Swapping side chains on a minibinder for diphthamide biosynthesis protein 2

The target is diphthamide biosynthesis protein 2 from Mesangiospermae, possibly a single domain of it.

Target sequence: MKHLYAVRYDTAANQFSRDVSHLMKILRRRYYLVEKAKDANIVGILVGTLGVAGYLDIIEQMKNLIKTAGKKSYTLVMGRPNSAKLANFPECEVFVYVSCAQTALLDSKEFLAPVITPFEAVLAFSR

Starting binder sequence: PKRYPYIYKGLDYVEIKNDKGNVIQVEVTEKDGDTIIFDFPDELTEEEYQEQMAEVDRISDSYFN

Predicted structure:
């Protein structure tokens, strides 16, 4: 009887603590990728199979942002990006994936190269 | 990989072929130096290749206007 209430302790707080720790790891990784992008000289703009026409305005914004930051860009149209496909462009030190704005999708995929969202590109390449 | 340059609709095309002669990438460049690169799926039939090249044409037309 004396230990029943000890077993009820703080399971919710332990789950919350693990959730915060995981979130902090994710956020630290995104900050690291943004800082790494600031040092890039050549940036790949990734456009998926959903069609360039739907993203022309965002592509143009990214091209201008990158150019104003003194960097070179390439617009790369491909099917599903994966680490093997990105490895075909080793000169691109960072990739901006304009077809997907969800950071969680980028973190859940194993990419060997830095891949950031358009919002993160604004953070990295703005003066 | 071998590079096969040509001009089409006033744009500089480069087809990149692997050792089997299959096109794996197409680079399209405007004279001002802006470049868009199309990464092709693995091992296309001739019909699939023609479909990809038609898509390259449409996208390049919209991209460069």
């Amino acid at each position: 009887m004396k230990h029943l209430y000890a077993v009820r302790y703080d399971t919710a707080a332990n789950q919350f603590s693990r959730d915060v720790s995981h979130l902090m790891k994710i956020l630290r990784r995104r900050y690291y990728l943004v800082e790494k992008a600031k040092d890039a000289n050549i940036v790949g703009i990734l456009v998926g199979t959903l069609g360039v026409a739907g993203y022309l305005d965002i592509i143009e914004q990214m091209k201008n942002l990158i150019k104003t930051a003194g960097k070179k860009s390439y617009t790369l149209v491909m099917g599903r990006p994966n680490s093997a496909k990105l490895a075909n462009f080793p000169e691109c030190e960072v990739f901006v994936y304009v077809s997907c704005a969800q950071t969680a999708l980028l973190d859940s995929k194993e990419f060997l190269a830095p891949v950031i969202t358009p919002f993160e590109a604004v953070l990295a390449f703005s003066r | 990989p071998k590079r096969y340059p040509y001009i089409y609709k006033g744009l500089d095309y480069v087809e990149i072929k692997n050792d089997k002669g299959n096109v794996i990438q197409v680079e399209v460049t405007e004279k001002d130096g802006d470049t868009i690169i199309f990464d092709f799926p693995d091992e296309l039939t001739e019909e699939e290749y023609q479909e990809q090249m038609a898509e390259v044409d449409r996208i390049s037309d919209s991209y460069f206007n």

Every structure and effect here is computed rather than measured, with effects drawn from comparisons of modelled interfaces.

Q: What does I36H/I37E in the binder do to predicted affinity for the target?

A: It reduces it sharply against the reference, meaning the best design so far, here the starting binder. Both isoleucines sit in the binder's fourth strand. I36 packs against target T75 and V77, while I37 meets target Y74, L76 and F89 and forms backbone hydrogen bonds with T75 and V77. The mutant has no reliable pose, probably because polar side chains suit this largely hydrophobic surface poorly.

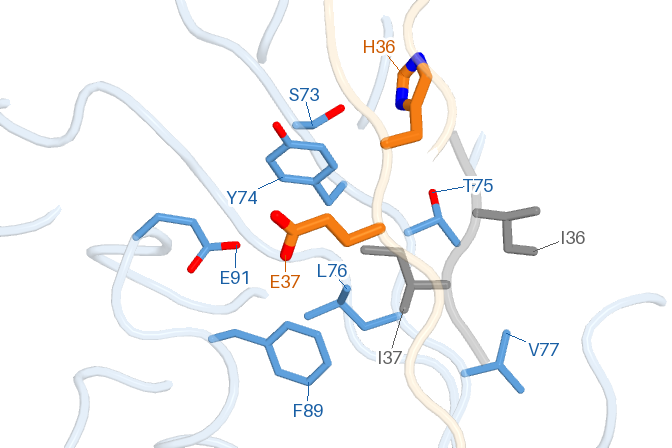
I36H/I37E overlaid on the reference pose, with old side chains gray, new ones orange, and target residues including Y74, T75, L76, V77 and F89 blue. Only one of the repeated predictions is pictured each time, with dashes for its possible hydrogen bonds; the text follows the consensus of the predictions, so the two can differ.

Q: How does V28I affect the binder's predicted affinity?

A: It increases, and this mutant becomes the reference. Position 28, in the binder's third strand, makes no lasting target contact with either side chain. The extra carbon might improve the binder's own packing, but the contacts offer no explanation.

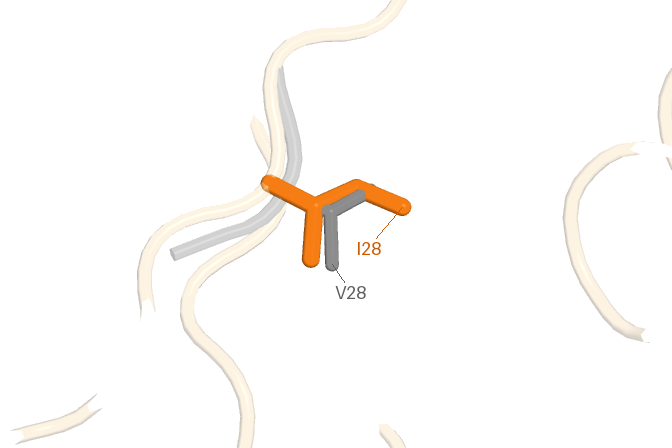
V28I, with no target residue close enough to draw.

Q: Can R58E be regarded as beneficial for engaging the target?

A: Yes, it is predicted to help, and it joins V28I in the reference. The swap reverses a charge on the binder's helix. Neither residue touches the target steadily, so any benefit is presumably indirect.

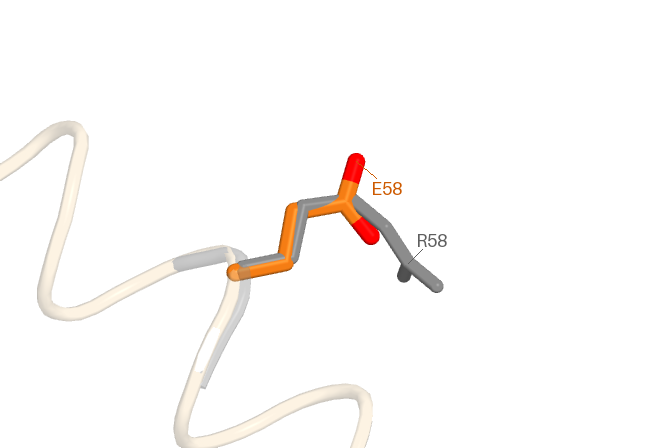
R58E, with no target residue in range.

Q: How does I59A affect the computed favourability of binding?

A: It drops steeply. I59, on the binder's helix, packs against V52 in a target helix, and with alanine no dependable pose emerges. Removing three carbons likely takes away a hydrophobic support beside the paired strands.

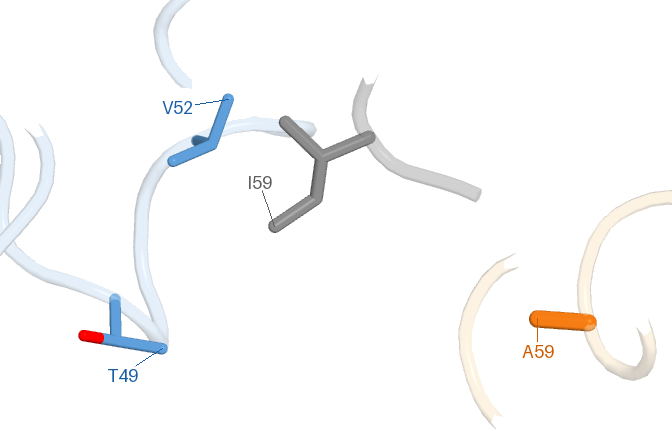
I59A on the reference pose, near target T49 and V52.

Q: What does I37T do to predicted affinity?

A: It reduces it greatly, leaving the binder's placement uncertain. Threonine keeps isoleucine's branched shape but is smaller and carries a hydroxyl. That suggests the patch formed by target Y74, L76 and F89 needs more nonpolar surface than threonine offers.

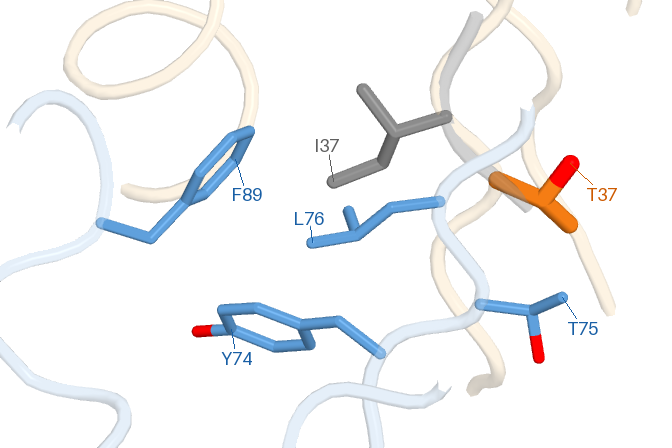
I37T beside target Y74, T75, L76 and F89.

Q: What is the effect of D39A/Y63E on modelled affinity?

A: It decreases markedly, and no trustworthy pose remains. In the reference, D39 of the binder's fourth strand makes a backbone hydrogen bond to target V77 and rests against M78. The binder's helical Y63 both packs and hydrogen-bonds with target K63 and T75. Alanine can still form backbone bonds, so the lost ring is the likelier cause, though this pair cannot establish that.

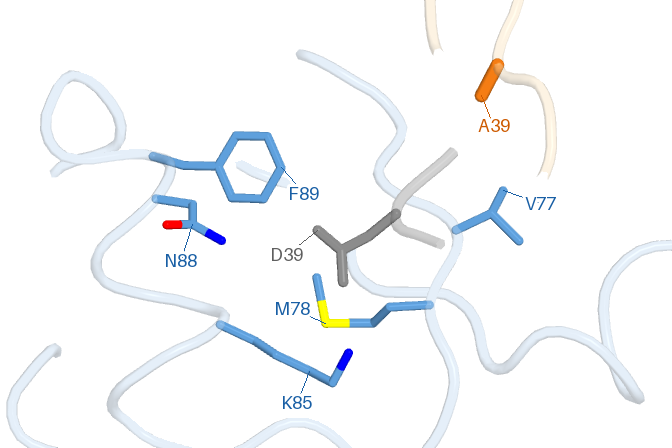
D39A on the reference pose, near target V77, M78, K85, N88 and F89.

Q: Can D39F be considered beneficial for target engagement?

A: No, it is predicted to make little difference, and the reference stays. Phenylalanine keeps the backbone bond to target V77 and the contact with M78, and also reaches L76, K85 and F89. Binder F40 gains a backbone hydrogen bond to target K85, while binder I37 loses target Y74. The site accepts a ring, but extra contacts need not bring a gain.

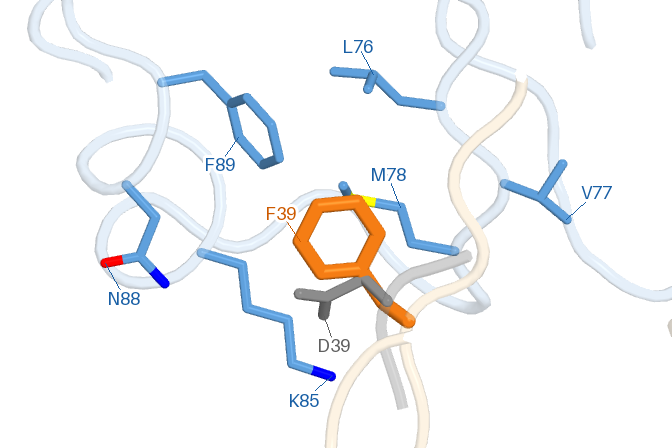
D39F among target L76, V77, M78, K85, N88 and F89.

Q: What happens to the predicted favourability of binding with I37T/F38L?

A: It falls a long way. The binder adopts a different pose, in which T37 only grazes target T75. At the next strand position, F38 lay against target V77, and L38 touches both T75 and V77. I37T alone already causes a large loss, so this says little about leucine except that it brings no rescue.

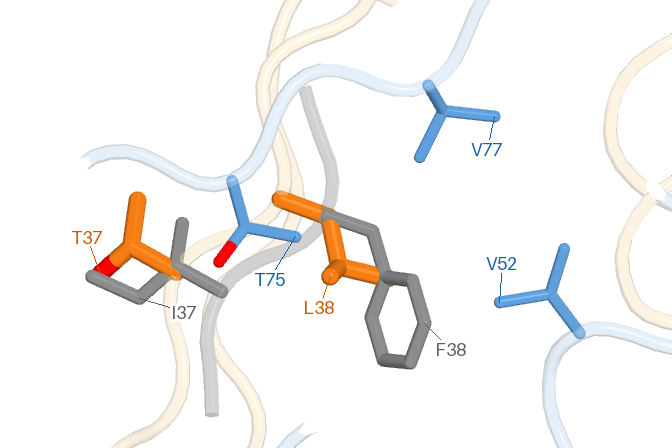
I37T/F38L near target V52, T75 and V77, with the old binder overlaid on the new pose.

Q: What does E48Y do to expected affinity?

A: It lowers it drastically. E48 lies on the binder's helix without steady target contact, yet the mutant cannot be placed with confidence. The contacts do not account for this; an effect on the binder's own fold is one possibility.

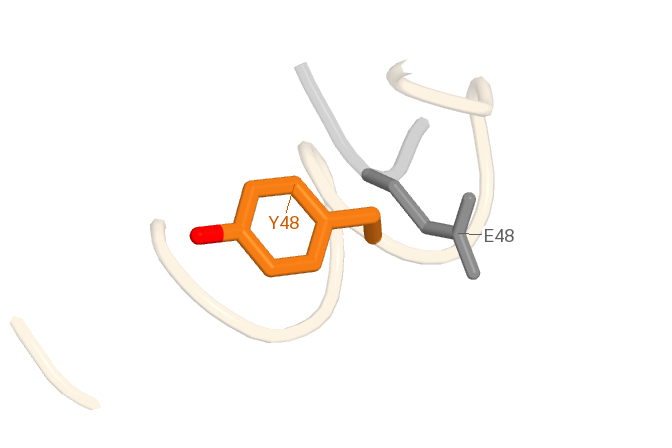
E48Y on the reference pose, with no target residue near enough to show.

Q: How would you evaluate the effect of I37F on predicted affinity?

A: It decreases. F37 keeps isoleucine's packing partners and both backbone bonds, and binder D39 gains contact with target K85. However, binder T35 loses its packing on target Y74 and its backbone bond to T75, and binder Y63 stops packing against target K63. The ring seems to have suitable chemistry but a shape that unsettles its neighbours.

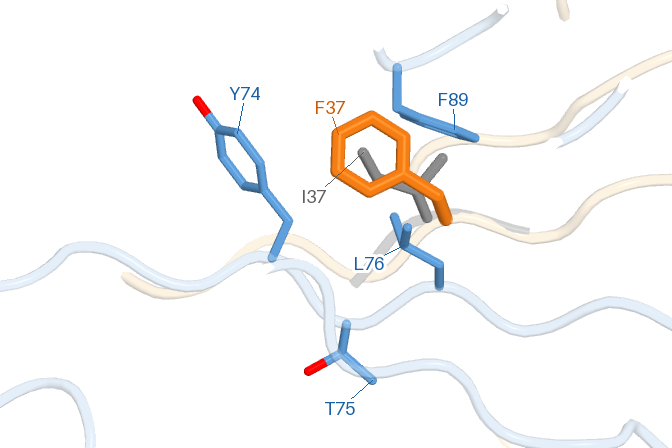
I37F against target Y74, T75, L76 and F89.

Q: Can Q25D/F40A be regarded as helpful for engaging the target?

A: No, it is predicted to be very detrimental, with no credible pose. Q25, in the binder's third strand, leans on F89 in a target loop, whereas binder F40, in the fourth strand, has no persistent target contact. A short, charged aspartate may suit F89 poorly, or removing the ring may hollow out the binder. The two effects cannot be separated here.

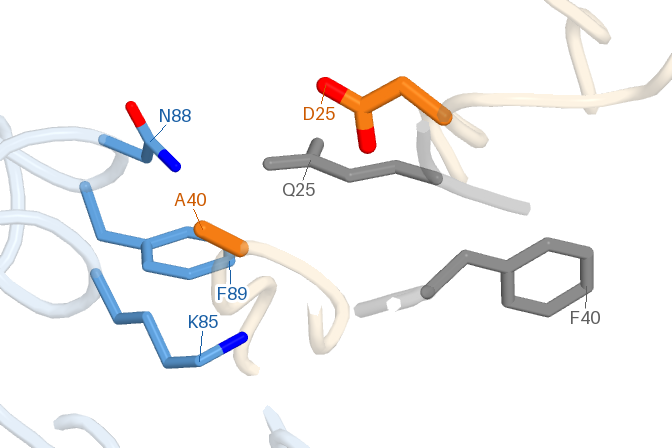
Q25D/F40A on the reference pose, near target K85, N88 and F89.

Q: How does T35M affect the modelled favourability of binding?

A: It goes down. T35, early in the binder's fourth strand, packs against target Y74 and forms a backbone bond with T75, whereas methionine merely brushes T75. The pose shifts, parting binder Q25 from target F89 and binder I37 from target Y74. A long, flexible side chain may hold this end of the strand less well than compact threonine.

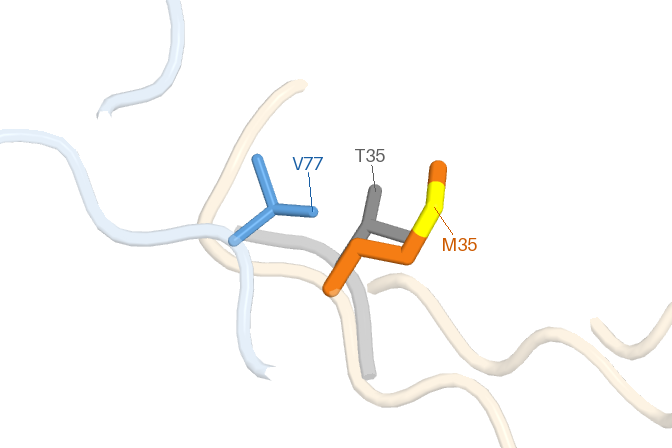
T35M near target V77, with the old binder overlaid on the new pose.

Q: What does T35V/S62G do to predicted affinity?

A: It reduces it severely, and no convincing pose is found. Valine replaces the hydroxyl of binder T35, beside target Y74, with a methyl group. Binder S62 only skims target L56, but it lies in the helix, which glycine tends to destabilize. Either swap could be responsible.

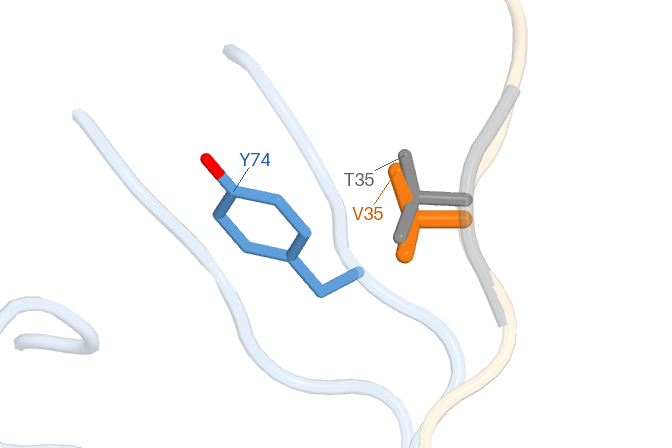
T35V on the reference pose, beside target Y74.

Q: What effect does I37N/F38Q have on computed affinity?

A: It decreases steeply, with no well-defined pose. Two polar amides replace the binder side chains that cover target Y74, L76, F89 and V77. Burying amides without hydrogen-bond partners is costly, a likely explanation that agrees with the other polar swaps at position 37.

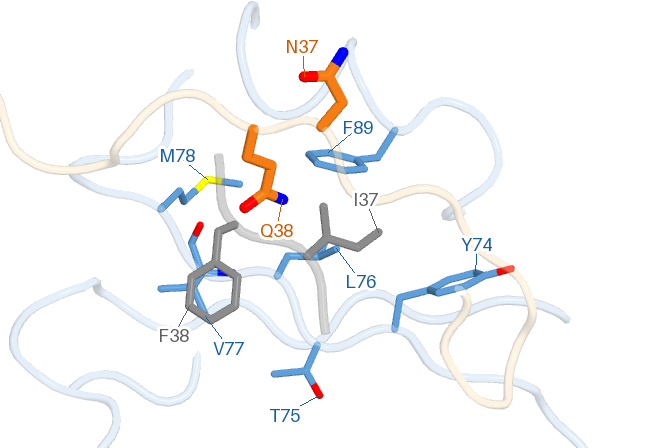
I37N/F38Q on the reference pose, along target Y74 to M78 and F89.

Q: Can Q25R/D39F be considered beneficial for engaging the target?

A: Yes, it is predicted to be beneficial, and both swaps enter the reference. Where binder Q25 touched target F89, the longer arginine packs against and hydrogen-bonds to target N88. Binder F39 retains the backbone bond to target V77 and the packing on M78, adding K85 and F89. Since D39F alone changes little, the gain probably comes from arginine or from the pairing, with the ring covering F89 as position 25 turns to N88.

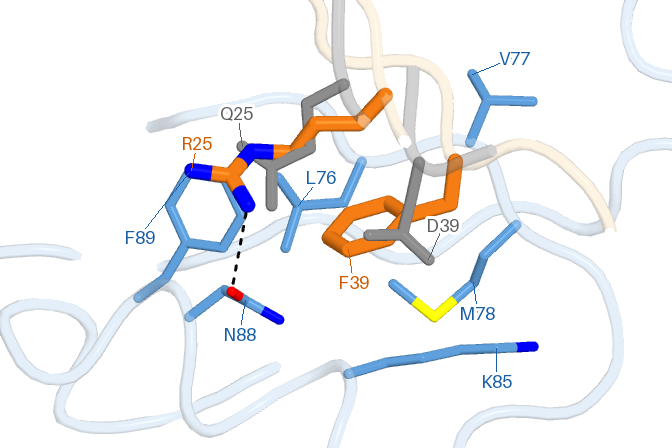
Q25R/D39F beside target L76, V77, M78, K85, N88 and F89.

Q: How is the predicted favourability of binding affected by I36F?

A: It goes down sharply. Binder I36 touches target T75 and V77, but phenylalanine keeps only T75. Binder Y63 loses its hydrogen bond and packing with T75, and new contacts from binder I59 to target A53 and from Y63 to target E60 do not compensate. The bulky ring appears to crowd the binder's helix out of position.

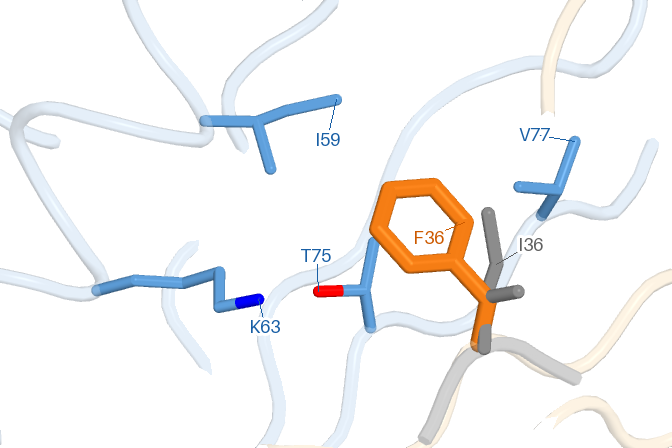
I36F among target I59, K63, T75 and V77.

Q: What does D12S/E30D do to modelled affinity?

A: It raises it, and the reference takes on both swaps. They remove a charge from the binder's second strand and shorten an acidic side chain in its third. Neither position holds a target contact before or after, so the gain is unexplained and cannot be assigned to either swap.

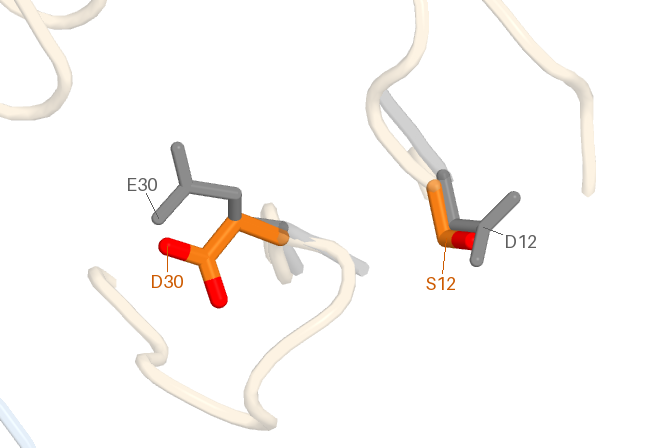
D12S/E30D, with no target residue close enough to appear.

Q: How would you evaluate the effect of Y63E on expected affinity?

A: It decreases greatly. Glutamate forms a salt bridge with target K63, but gives up tyrosine's packing and hydrogen bonds with K63 and T75 and sits near the like charge of target E60. Binder I36 also loses target V77. One salt bridge seems a poor trade for the ring, and this swap could by itself explain the D39A/Y63E result.

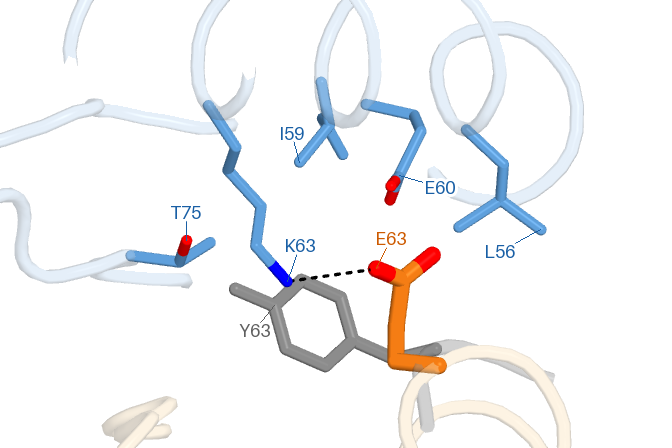
Y63E among target L56, I59, E60, K63 and T75.

Q: Can R25Q/F39D be regarded as beneficial for target engagement?

A: No, it is predicted to be highly detrimental. Restoring these starting residues shifts the pose. Binder position 25 leaves target N88 and scarcely reaches K63, while position 39 trades its contacts with target V77, M78, K85 and F89 for a salt bridge to K63. Binder I37 loses target Y74 too. This suggests that R25 and F39 together help hold the binder in place.

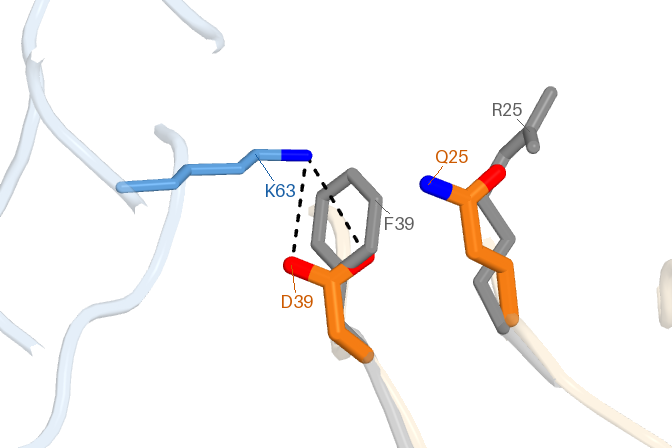
R25Q/F39D near target K63, with the old binder overlaid on the new pose.

The best design overall carries D12S/Q25R/V28I/E30D/D39F/R58E. It is predicted to bind far better than the starting binder, and its interface is modelled with confidence.

Final binder sequence: PKRYPYIYKGLSYVEIKNDKGNVIRVEITDKDGDTIIFFFPDELTEEEYQEQMAEVDEISDSYFN

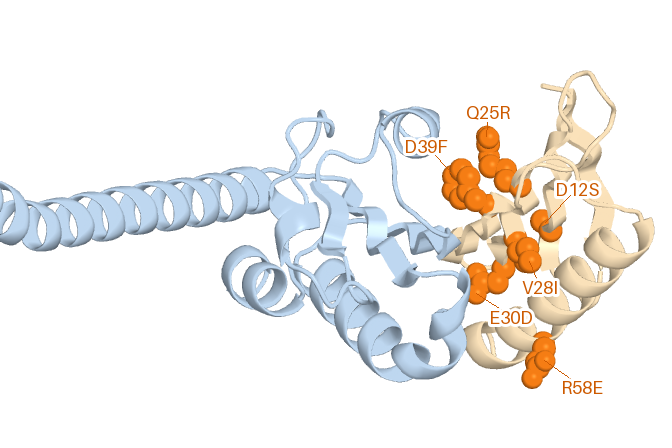
The whole final complex, with the target pale blue, the binder pale orange and side chains that differ from the start as orange spheres.

The predictions favor a binder strand that pairs with target T75 and V77 through the backbones of positions 35, 37 and 39. Along it, they prefer compact threonine at 35 and isoleucine at 36 and 37, with I37 covering target Y74, L76 and F89. Binder F38 rests on target V77 and binder D34 forms a salt bridge with target K63, though neither is tested alone.

Around that strand, the predictions favor binder R25 reaching target N88, together with F39 over target M78, K85 and F89. On the binder's helix, they call for a sizeable hydrophobic residue such as I59 against target V52 and A53, and for Y63, with its ring and hydroxyl, against target K63 and T75.

They argue against polar residues at binder position 37, rings at 36 or 37, methionine at 35, alanine at 59 and glutamate at 63. Positions away from the interface matter too, for reasons the contacts do not reveal: the predictions favor binder I28, E58 and the S12/D30 pair, and disfavor tyrosine at 48.